The starting design is an antibody Fv against a DUF1858 domain-containing protein from Lactobacillaceae. It sits across an acidic helix on the target, with CDR-L1 reaching over to a second helix. Every structure and binding effect described here is computed rather than measured.

Target sequence: MSQKVIDFEVPIHQLAQEYPDFVDIMYSIGFTKIKVPGMLNTVGKIINLKKGSKAMGIPQDKIAQAFEERGYELKNYDQ

Starting design: VH: QVQLVQSGAEVKKPGASVKVSCKASGYTFSTLPINWVRQAPGQGLEWMGWIRLNTGKTNYAQKVQGRVTMTADTSTSTAYMDLRSLRSDDTAVYYCARHLNITTGGTLTKEVVWGQGTTVTVSS VL: DIVMTQTPLSLSVTPGQPASISCKSSQSLTDLEGYIYLYWYLQKPGQPPQLLIYEASKRASGVPDRFSGSGSGTDFTLKISRVEAEDVGIYYCMQTRDLSFTFGQGTKVEIK

Here is the predicted structure of the unmutated complex.
Amino acid sequence: MSQKVIDFEVPIHQLAQEYPDFVDIMYSIGFTKIKVPGMLNTVGKIINLKKGSKAMGIPQDKIAQAFEERGYELKNYDQ
Amino acid sequence: QVQLVQSGAEVKKPGASVKVSCKASGYTFSTLPINWVRQAPGQGLEWMGWIRLNTGKTNYAQKVQGRVTMTADTSTSTAYMDLRSLRSDDTAVYYCARHLNITTGGTLTKEVVWGQGTTVTVSS
Amino acid sequence: DIVMTQTPLSLSVTPGQPASISCKSSQSLTDLEGYIYLYWYLQKPGQPPQLLIYEASKRASGVPDRFSGSGSGTDFTLKISRVEAEDVGIYYCMQTRDLSFTFGQGTKVEIK
């Protein structure tokens, strides 16, 4: 059976392509720039969740909790 | 089939420490935290904090910050809660629990699991 | 911390009659996408708590449809359409909007 996994070290663009609810979950916790037109196809190809957490001032634990509550497992999450 | 089995009852004097264990069995590998919740006699539930077994990362309730340490041993799938400088108002049943926080799209609600509870009595 | 306030703290109900429990939070539990971080738990006598409702209104697996939850923002309600003997216990609301979770004080439901 396939497992839903959020890898904190892959580009945000890749996660958004892989999981249909990824963008909405990120928006729900305050990553509002993720819905800015063009952002995923530019910045989202460069940054991962660790860098996005730092840039937006949203603790990695808040991101982790949001995805865990929706049934995801986490990878490369350590802060 | 996940079960959380806790250590046995404890009787302590004020100023002592207690360490309660919570062993997971039937465990499917997960990053989800183990939560600790206590309940004083005749009182409501009080969340104490959580620990992630795979990283040892913790988050403590403010009321117990500075007196509690939560640890994990991944080789035995066991979480521990150590409460120091015990007072009589720490007398309670202490529970560990998994999956307290499931929301939209969660397929894991039937996997919300609580330990059986550990009674800690603090008396002079 | 987000403060969770339940009313009433105690209910005595004739079997087959409805019951209603209010839970109010000191901050909104509804996020930017409309997700609601509000849970209801039941603790039967001598047992650990069990999950009844998640996301304010969604029943957990195996929970009878006589239990229903509603509300958003800061005001939430749990209703039992017909109270049965097995529904006796203490009902708690709980929030997970913060990293630090909090419970309401509990509402004891008894049968007359």
């Amino acid at each position: 059976m396939s497992q839903k996994v959020i890898d904190f070290e892959v580009p945000i663009h890749q996660l958004a392509q892989e999981y249909p609810d990824f963008v909405d979950i990120m928006y729900s916790i305050g990553f509002t720039k993720i819905k800015v037109p063009g952002m995923l196809n530019t910045v989202g190809k460069i940054i991962n969740l660790k860098k996005g957490s730092k840039a937006m001032g949203i603790p990695q634990d808040k991101i982790a909790q949001a995805f865990e509550e929706r049934g995801y497992e986490l990878k490369n999450y350590d802060q | 089939q996940v079960q959380l089995v806790q250590s046995g009852a404890e009787v302590k004097k004020p100023g002592a420490s207690v360490k309660v264990s919570c062993k997971a069995s039937g465990y499917t590998f997960s990053t989800l935290p183990i939560n600790w919740v206590r309940q004083a006699p005749g009182q409501g539930l009080e969340w104490m904090g959580w620990i992630r077994l795979n990283t040892g990362k913790t988050n403590y309730a403010q009321k117990v910050q500075g007196r509690v340490t939560m640890t994990a041993d991944t080789s035995t799938s066991t979480a521990y809660m150590d409460l120091r400088s015990l007072r009589s108002d720490d007398t309670a049943v202490y529970y560990c629990a998994r999956h307290l926080n499931i929301t939209t799209g969660g397929t894991l609600t039937k996997e919300v699991v609580w330990g059986q509870g550990t009674t800690v009595t603090v008396s002079s | 911390d987000i403060v969770m306030t339940q009313t009433p703290l105690s209910l005595s109900v004739t079997p087959g009659q409805p019951a209603s429990i209010s839970c109010k939070s000191s901050q909104s539990l509804t996020d930017l996408e409309g997700y609601i971080y509000l849970y209801w738990y039941l603790q039967k006598p001598g047992q650990p708590p069990q999950l009844l409702i998640y996301e304010a209104s969604k029943r957990a697996s195996g929970v009878p449809d006589r239990f229903s939850g509603s509300g958003s923002g800061t005001d939430f309600t749990l209703k039992i359409s017909r109270v049965e003997a097995e529904d006796v216990g203490i009902y708690y609301c709980m929030q997970t909007r913060d990293l630090s979770f909090t419970f309401g004080q509990g509402t004891k439901v008894e049968i007359k």

Numbering is sequential along each chain, and antibody residues are labelled heavy or light. The heavy loops meet target Asp61, Glu68 and Glu69, CDR-L3 covers target Gln65, and CDR-L1 lies against target Tyr27, Ser28 and Arg70.

The first mutant combines heavy L32R, heavy G106E and light F101Y. Heavy Leu32 rests on target Glu68, heavy Gly106 has no lasting contact, and light Phe101 lies against target Gln65. In the model, this binder far outperforms the start and becomes the current lead.

Heavy Arg32 hydrogen-bonds to the backbone of target Glu68 and Tyr72 and forms a salt bridge with target Glu73. Heavy Glu106 finds no steady partner, and light Tyr101 only grazes target Gln65. Heavy Lys110 and light Tyr35 also pick up hydrogen bonds to the backbone of target Glu69. A long cation suits this patch of carbonyls and carboxylates, so the arginine is a plausible contributor, though it is not tested alone.

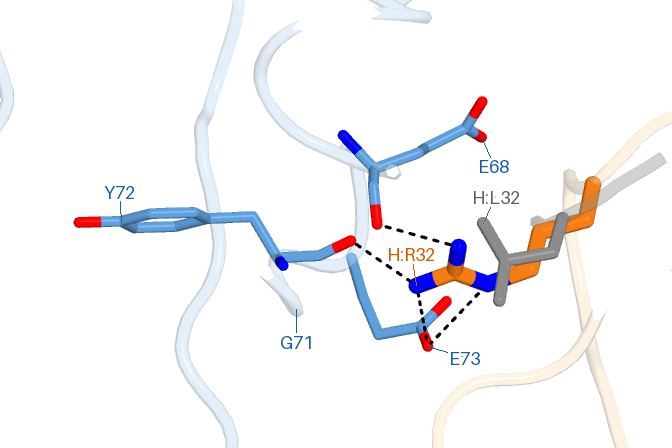
Heavy L32R beside target Glu68, Tyr72 and Glu73, with the old side chain gray, the new one orange and the target residues blue. Each close-up shows one of several predicted models, with close polar atoms joined by dashes; the text counts only contacts that most of the models share.

Next come heavy R52H, N101D and G105Y. Heavy Arg52 pairs with target Glu68 and leans on target Tyr77, while heavy Asn101 and Gly105 hydrogen-bond to the backbone of target Glu68 and Met1, respectively. The probable effect is a large impairment. The model cannot place the antibody reliably, but losing a positive charge and adding a negative one looks unfavorable beside an acidic helix.

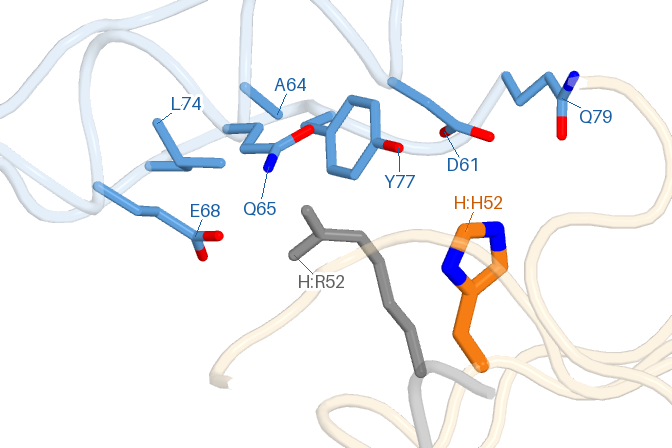
Heavy R52H with target Asp61, Glu68 and Tyr77.

Heavy T31I, heavy K57H and light Y35Q follow. Heavy Thr31 brushes target Glu68 and Leu74, heavy Lys57 pairs with target Asp78, and light Tyr35 hydrogen-bonds to target Glu69 while covering it and target Arg70. From what the model says, this set likely diminishes binding greatly. No dependable complex emerges, so blaming the lost aromatic ring is only a guess.

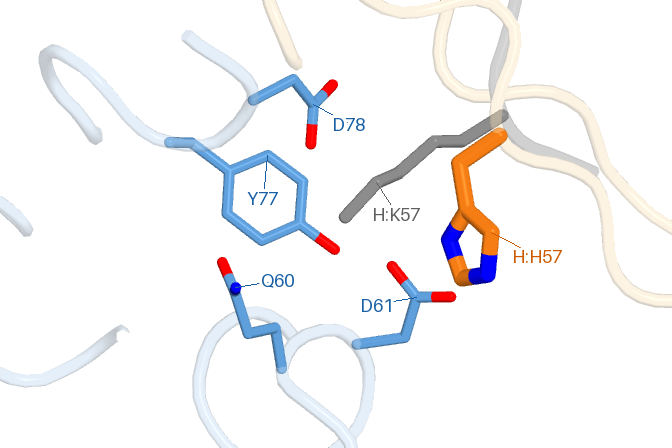
Heavy K57H, laid onto the earlier design's pose, with target Asp61, Tyr77 and Asp78.

Now take heavy L108K with light E33K and Y35N. Heavy Leu108 touches target Gly71, and light Tyr35 covers target Glu69 and Arg70. Light Glu33 forms a salt bridge with target Lys35 but sits near the like charge of target Asp24. The predicted outcome is a large loss of affinity. The binding geometry is too uncertain for contacts to explain it.

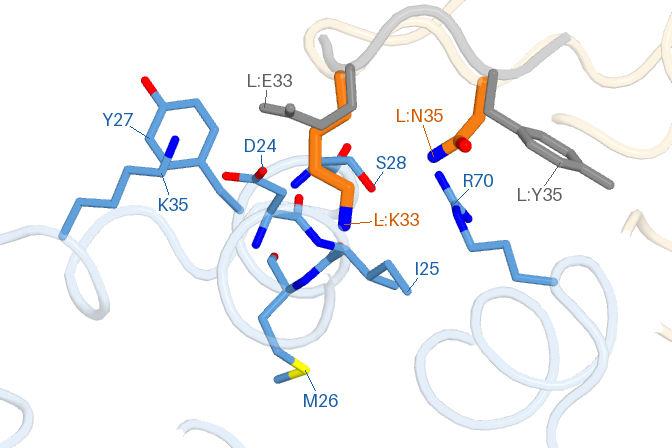
Light E33K and Y35N, laid onto the earlier design's pose, with target Asp24, Lys35 and Arg70.

Light E33K also appears with heavy E106Q and light Y37R. Light Glu33 lies by target Asp24 and Lys35, heavy Glu106 has no steady partner, and light Tyr37 touches target Glu69 and hydrogen-bonds to target Arg70. Computed binding strength seems lower than for the current lead.

Light Lys33 now pairs with target Asp24 but faces target Lys35, and light Arg37 pairs with target Glu69 but faces target Arg70. Heavy Gln106 stays unengaged. Target Glu69 loses its salt bridge to heavy Lys110 and its hydrogen bonds to light Tyr35. On these mixed-charge patches, each new attraction apparently brings a repulsion with it.

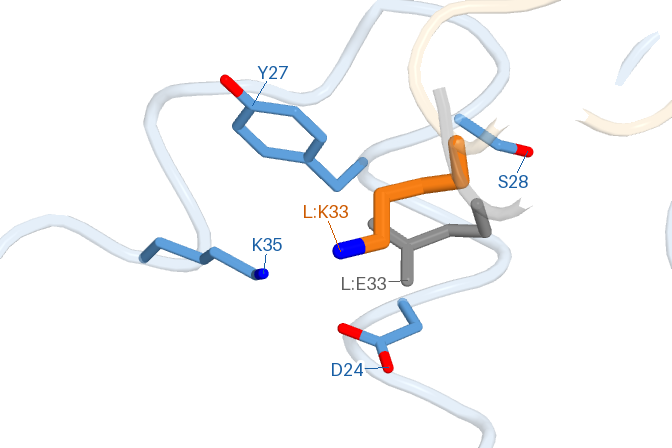
Light E33K among target Asp24, Tyr27, Ser28 and Lys35.

Another mutant carries heavy T31F, heavy T55N and light Y35E. Heavy Thr31 skims target Glu68 and Leu74, heavy Thr55 touches target Asp78, and light Tyr35 lies over target Glu69 and Arg70. This binder is predicted to underperform the current lead badly. It has no trustworthy placement, though a new carboxylate beside target Glu69 would plausibly be repelled.

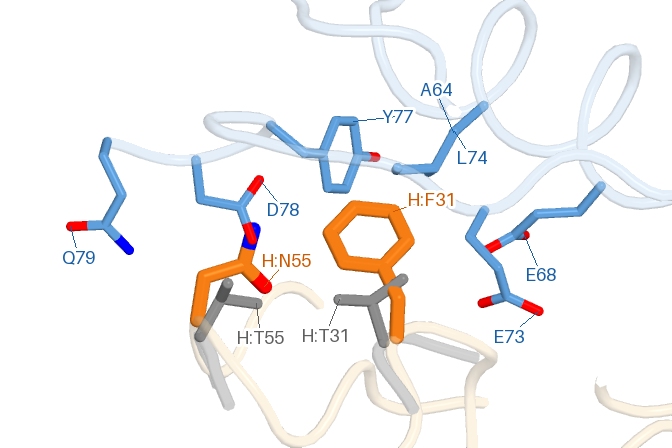
Heavy T31F and T55N, laid onto the earlier design's pose, with target Glu68, Leu74 and Asp78.

Consider heavy R52K, heavy K57P and light L32Y. Heavy Arg52 and Lys57 pair with target Glu68 and Asp78, respectively, and light Leu32 rests on target Tyr27 and Ser28. The calculation points to a severe impairment.

The antibody shifts. Heavy Lys52 hydrogen-bonds to the backbone of target Leu74, heavy Pro57 holds nothing, and light Tyr32 just reaches target Asn48. Light Glu33 loses its contacts with target Asp24, Ser28 and Lys35. Keeping a positive charge at heavy 52 seems insufficient to hold the pose in this combination.

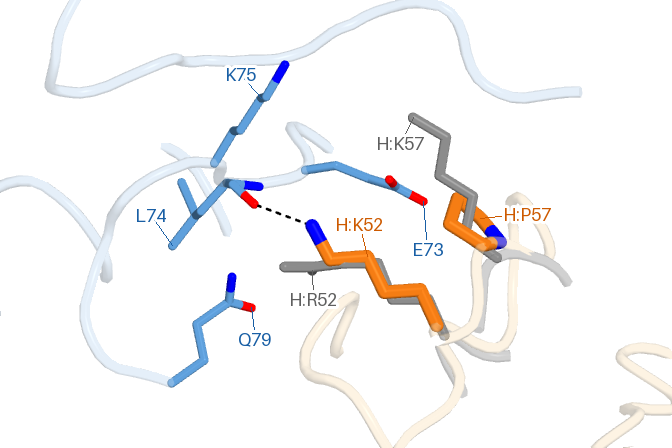
Heavy R52K and K57P, with the old binder laid onto the new pose, near target Glu73, Leu74 and Lys75.

Heavy T55I and T103V replace threonines that touch target Asp78 and graze target Met1, respectively. According to the model, they likely have little effect on binding, and the current lead stays. Heavy Ile55 contacts target Tyr77 and Asp78, heavy Val103 still hardly meets target Met1, and heavy Lys57 gains contact with target Asp61. Neither hydroxyl appears essential.

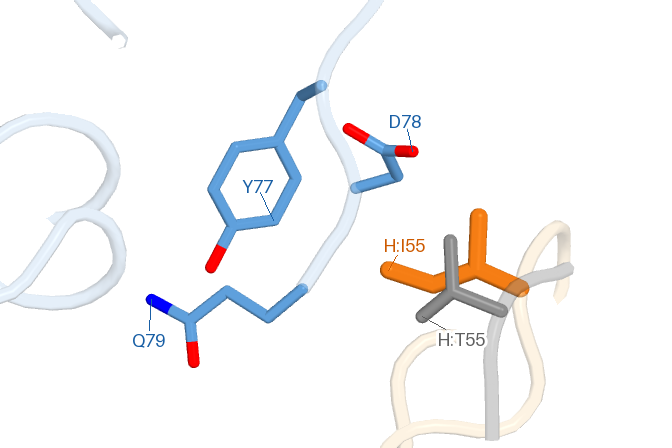
Heavy T55I beside target Tyr77, Asp78 and Gln79.

Then come heavy G105A, light L32F and light Y35M. Heavy Gly105 makes a backbone hydrogen bond with target Met1, light Leu32 sits on target Tyr27 and Ser28, and light Tyr35 covers target Glu69 and Arg70. The prediction is a steep loss of affinity. No reliable arrangement is found. Flexible methionine may be a poor stand-in for a flat ring, or the bulk added elsewhere may not fit.

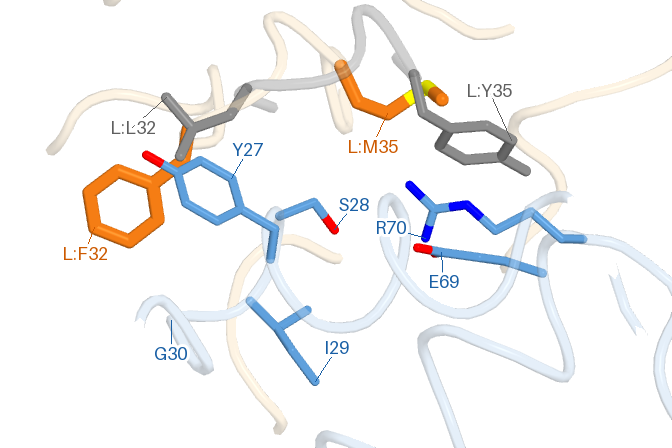
Light L32F and Y35M with target Tyr27, Ser28, Glu69 and Arg70.

Heavy K57S and H99R change a lysine paired with target Asp78 and a histidine with no lasting target contact. Predicted binding strength seems higher than for the current lead, and both substitutions are carried forward.

Heavy Ser57 hydrogen-bonds to target Asp61, and heavy Arg99 forms a salt bridge with target Glu69. Heavy Asn54 and Thr55 now engage target Tyr77, and light Tyr101 hydrogen-bonds to target Gln65. A positive charge may be worth more at the central helix than near the target's tail, while the small serine may let CDR-H2 settle closer.

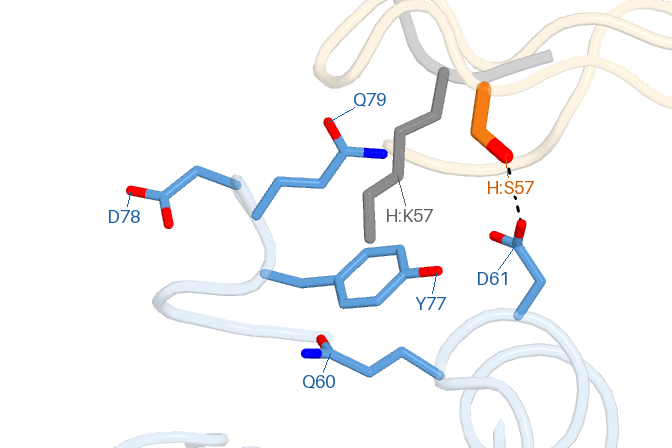
Heavy K57S near target Asp61, Tyr77 and Asp78.

In CDR-L1, the next substitutions are light T30S, L32V and Y35F. Light Thr30 has no steady contact, light Leu32 touches target Tyr27, and light Tyr35 still hydrogen-bonds to target Glu69. As modelled, this binder outperforms the current lead and replaces it.

Light Ser30 remains unengaged, light Val32 meets target Tyr27 and Ser28, and light Phe35 stays against target Glu69 and Arg70 without the hydrogen bonds. Heavy Thr31, Asn101 and Thr103 gain contacts with target Leu74, Gly71 and Met1, respectively. The hydroxyl thus looks dispensable here, and trimming these side chains may improve the overall seating.

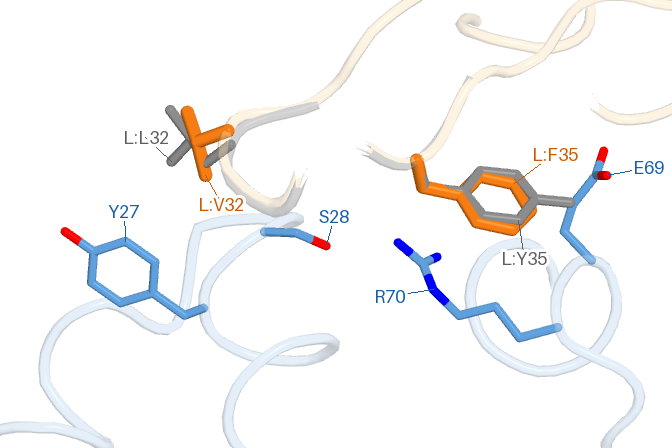
Light Y35F and L32V against target Tyr27, Ser28, Glu69 and Arg70.

Heavy S57K and light F35Y, both reversions, are combined with light Y101P. Heavy Ser57 hydrogen-bonds to target Asp61, light Phe35 covers target Glu69 and Arg70, and light Tyr101 hydrogen-bonds to target Gln65. A large impairment is the expected result. The model settles on no clear pose. Proline could distort CDR-L3, but its effect cannot be separated from the reversions.

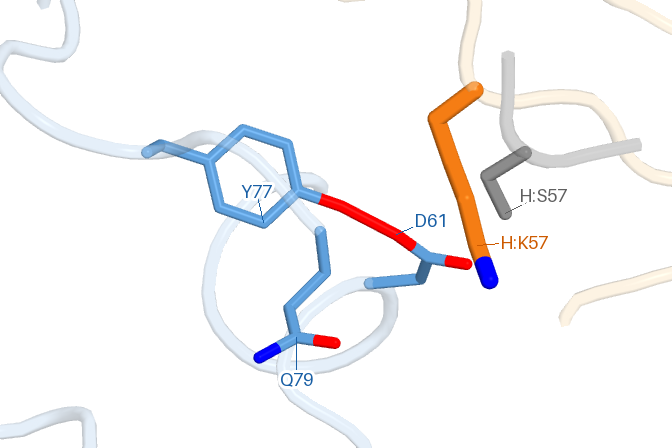
Heavy S57K with target Asp61, Tyr77 and Gln79.

Heavy S57K and light F35Y are also tried with heavy R32L, which replaces the arginine contacting target Glu68, Tyr72 and Glu73. Going by the model, this likely weakens binding sharply. Again the placement is uncertain. Leucine cannot make the arginine's polar contacts, although the substitutions shared with the previous mutant could also be responsible.

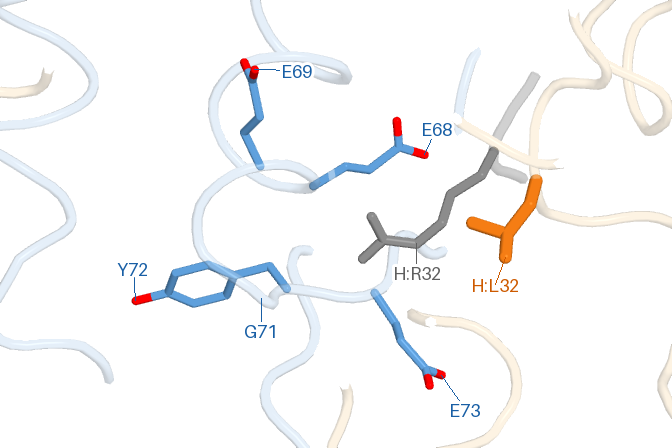
Heavy R32L beside target Glu68, Tyr72 and Glu73.

A further mutant has heavy R32A, heavy T103Q and light R97S. Heavy Arg32 holds target Glu68, Tyr72 and Glu73, and heavy Thr103 touches target Met1. Light Arg97 hydrogen-bonds through its backbone to target Lys62, despite their like charges. The computed outcome is a major loss of affinity.

Heavy Ala32 and Gln103 make only glancing contacts, and light Ser97 has no steady one. Heavy Asn101 gains contact with target Glu69, but heavy Arg99 loses its salt bridge there, and heavy Thr31 lets go of target Glu68 and Leu74. This fits an anchoring role for heavy Arg32 without isolating it.

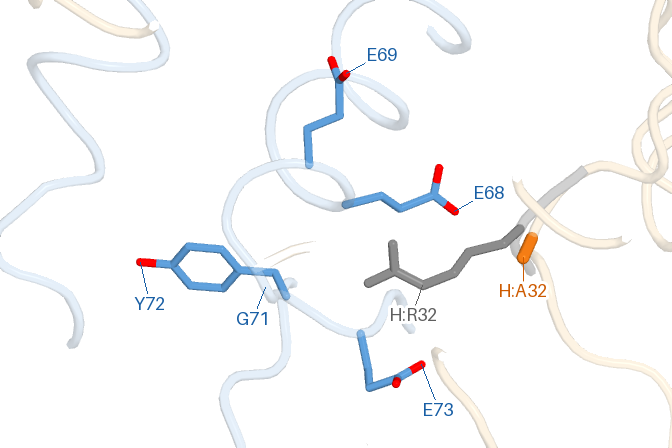
Heavy R32A beside target Glu68, Glu69 and Glu73.

Heavy R52M comes with light D31N and E33F. Heavy Arg52 now bridges target Asp61 and Glu68, light Asp31 engages target Ser28 and Arg70, and light Glu33 pairs with target Lys35. Modelled binding strength seems far lower than for the current lead. There is no credible pose to inspect, but removing salt bridges from both chains is a reasonable explanation.

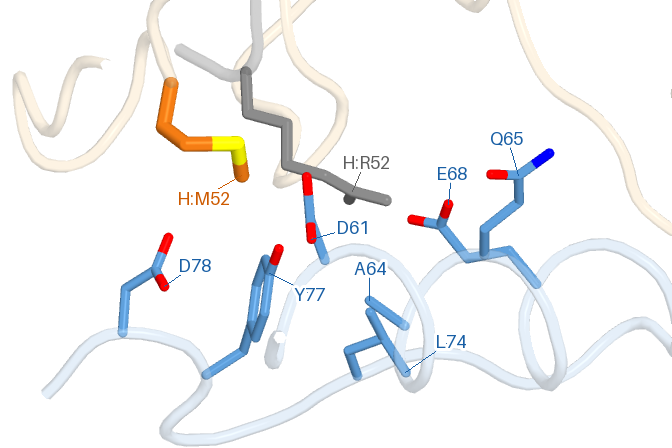
Heavy R52M with target Asp61, Glu68 and Tyr77.

The best design overall carries heavy L32R, K57S, H99R and G106E, plus light T30S, L32V, Y35F and F101Y. It is predicted to bind far better than the start, with a confidently modelled interface.

Final design: VH: QVQLVQSGAEVKKPGASVKVSCKASGYTFSTRPINWVRQAPGQGLEWMGWIRLNTGSTNYAQKVQGRVTMTADTSTSTAYMDLRSLRSDDTAVYYCARRLNITTGETLTKEVVWGQGTTVTVSS VL: DIVMTQTPLSLSVTPGQPASISCKSSQSLSDVEGFIYLYWYLQKPGQPPQLLIYEASKRASGVPDRFSGSGSGTDFTLKISRVEAEDVGIYYCMQTRDLSYTFGQGTKVEIK

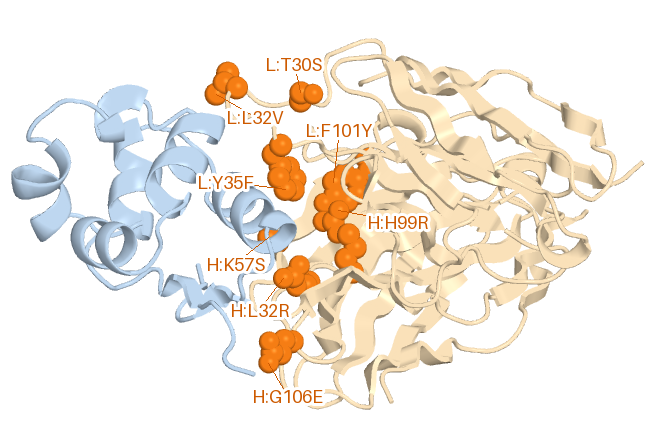
The whole final complex, with the target pale blue, the binder pale orange and the side chains that differ from the start as orange spheres.

For this target, the predictions favor long positive side chains facing the acidic helix and adjoining strand: heavy Arg32 at target Glu73 and the nearby backbone, heavy Arg52 between target Asp61 and Glu68, and heavy Arg99 and Lys110 at target Glu69. Around these, they favor a small polar residue at heavy 57, tyrosine at light 101, a compact hydrophobe at light 32 and an aromatic ring at light 35. Acidic light Asp31 and Glu33 complement target Arg70 and Lys35, while heavy 55 and 103 appear to tolerate branched hydrophobes.

Since the substitutions came in groups, these preferences remain inferences. The predictions argue against replacing heavy Arg32 or Arg52, losing the ring at light 35, putting proline in the contact loops, or adding positive charge to CDR-L1 beside target Lys35 and Arg70.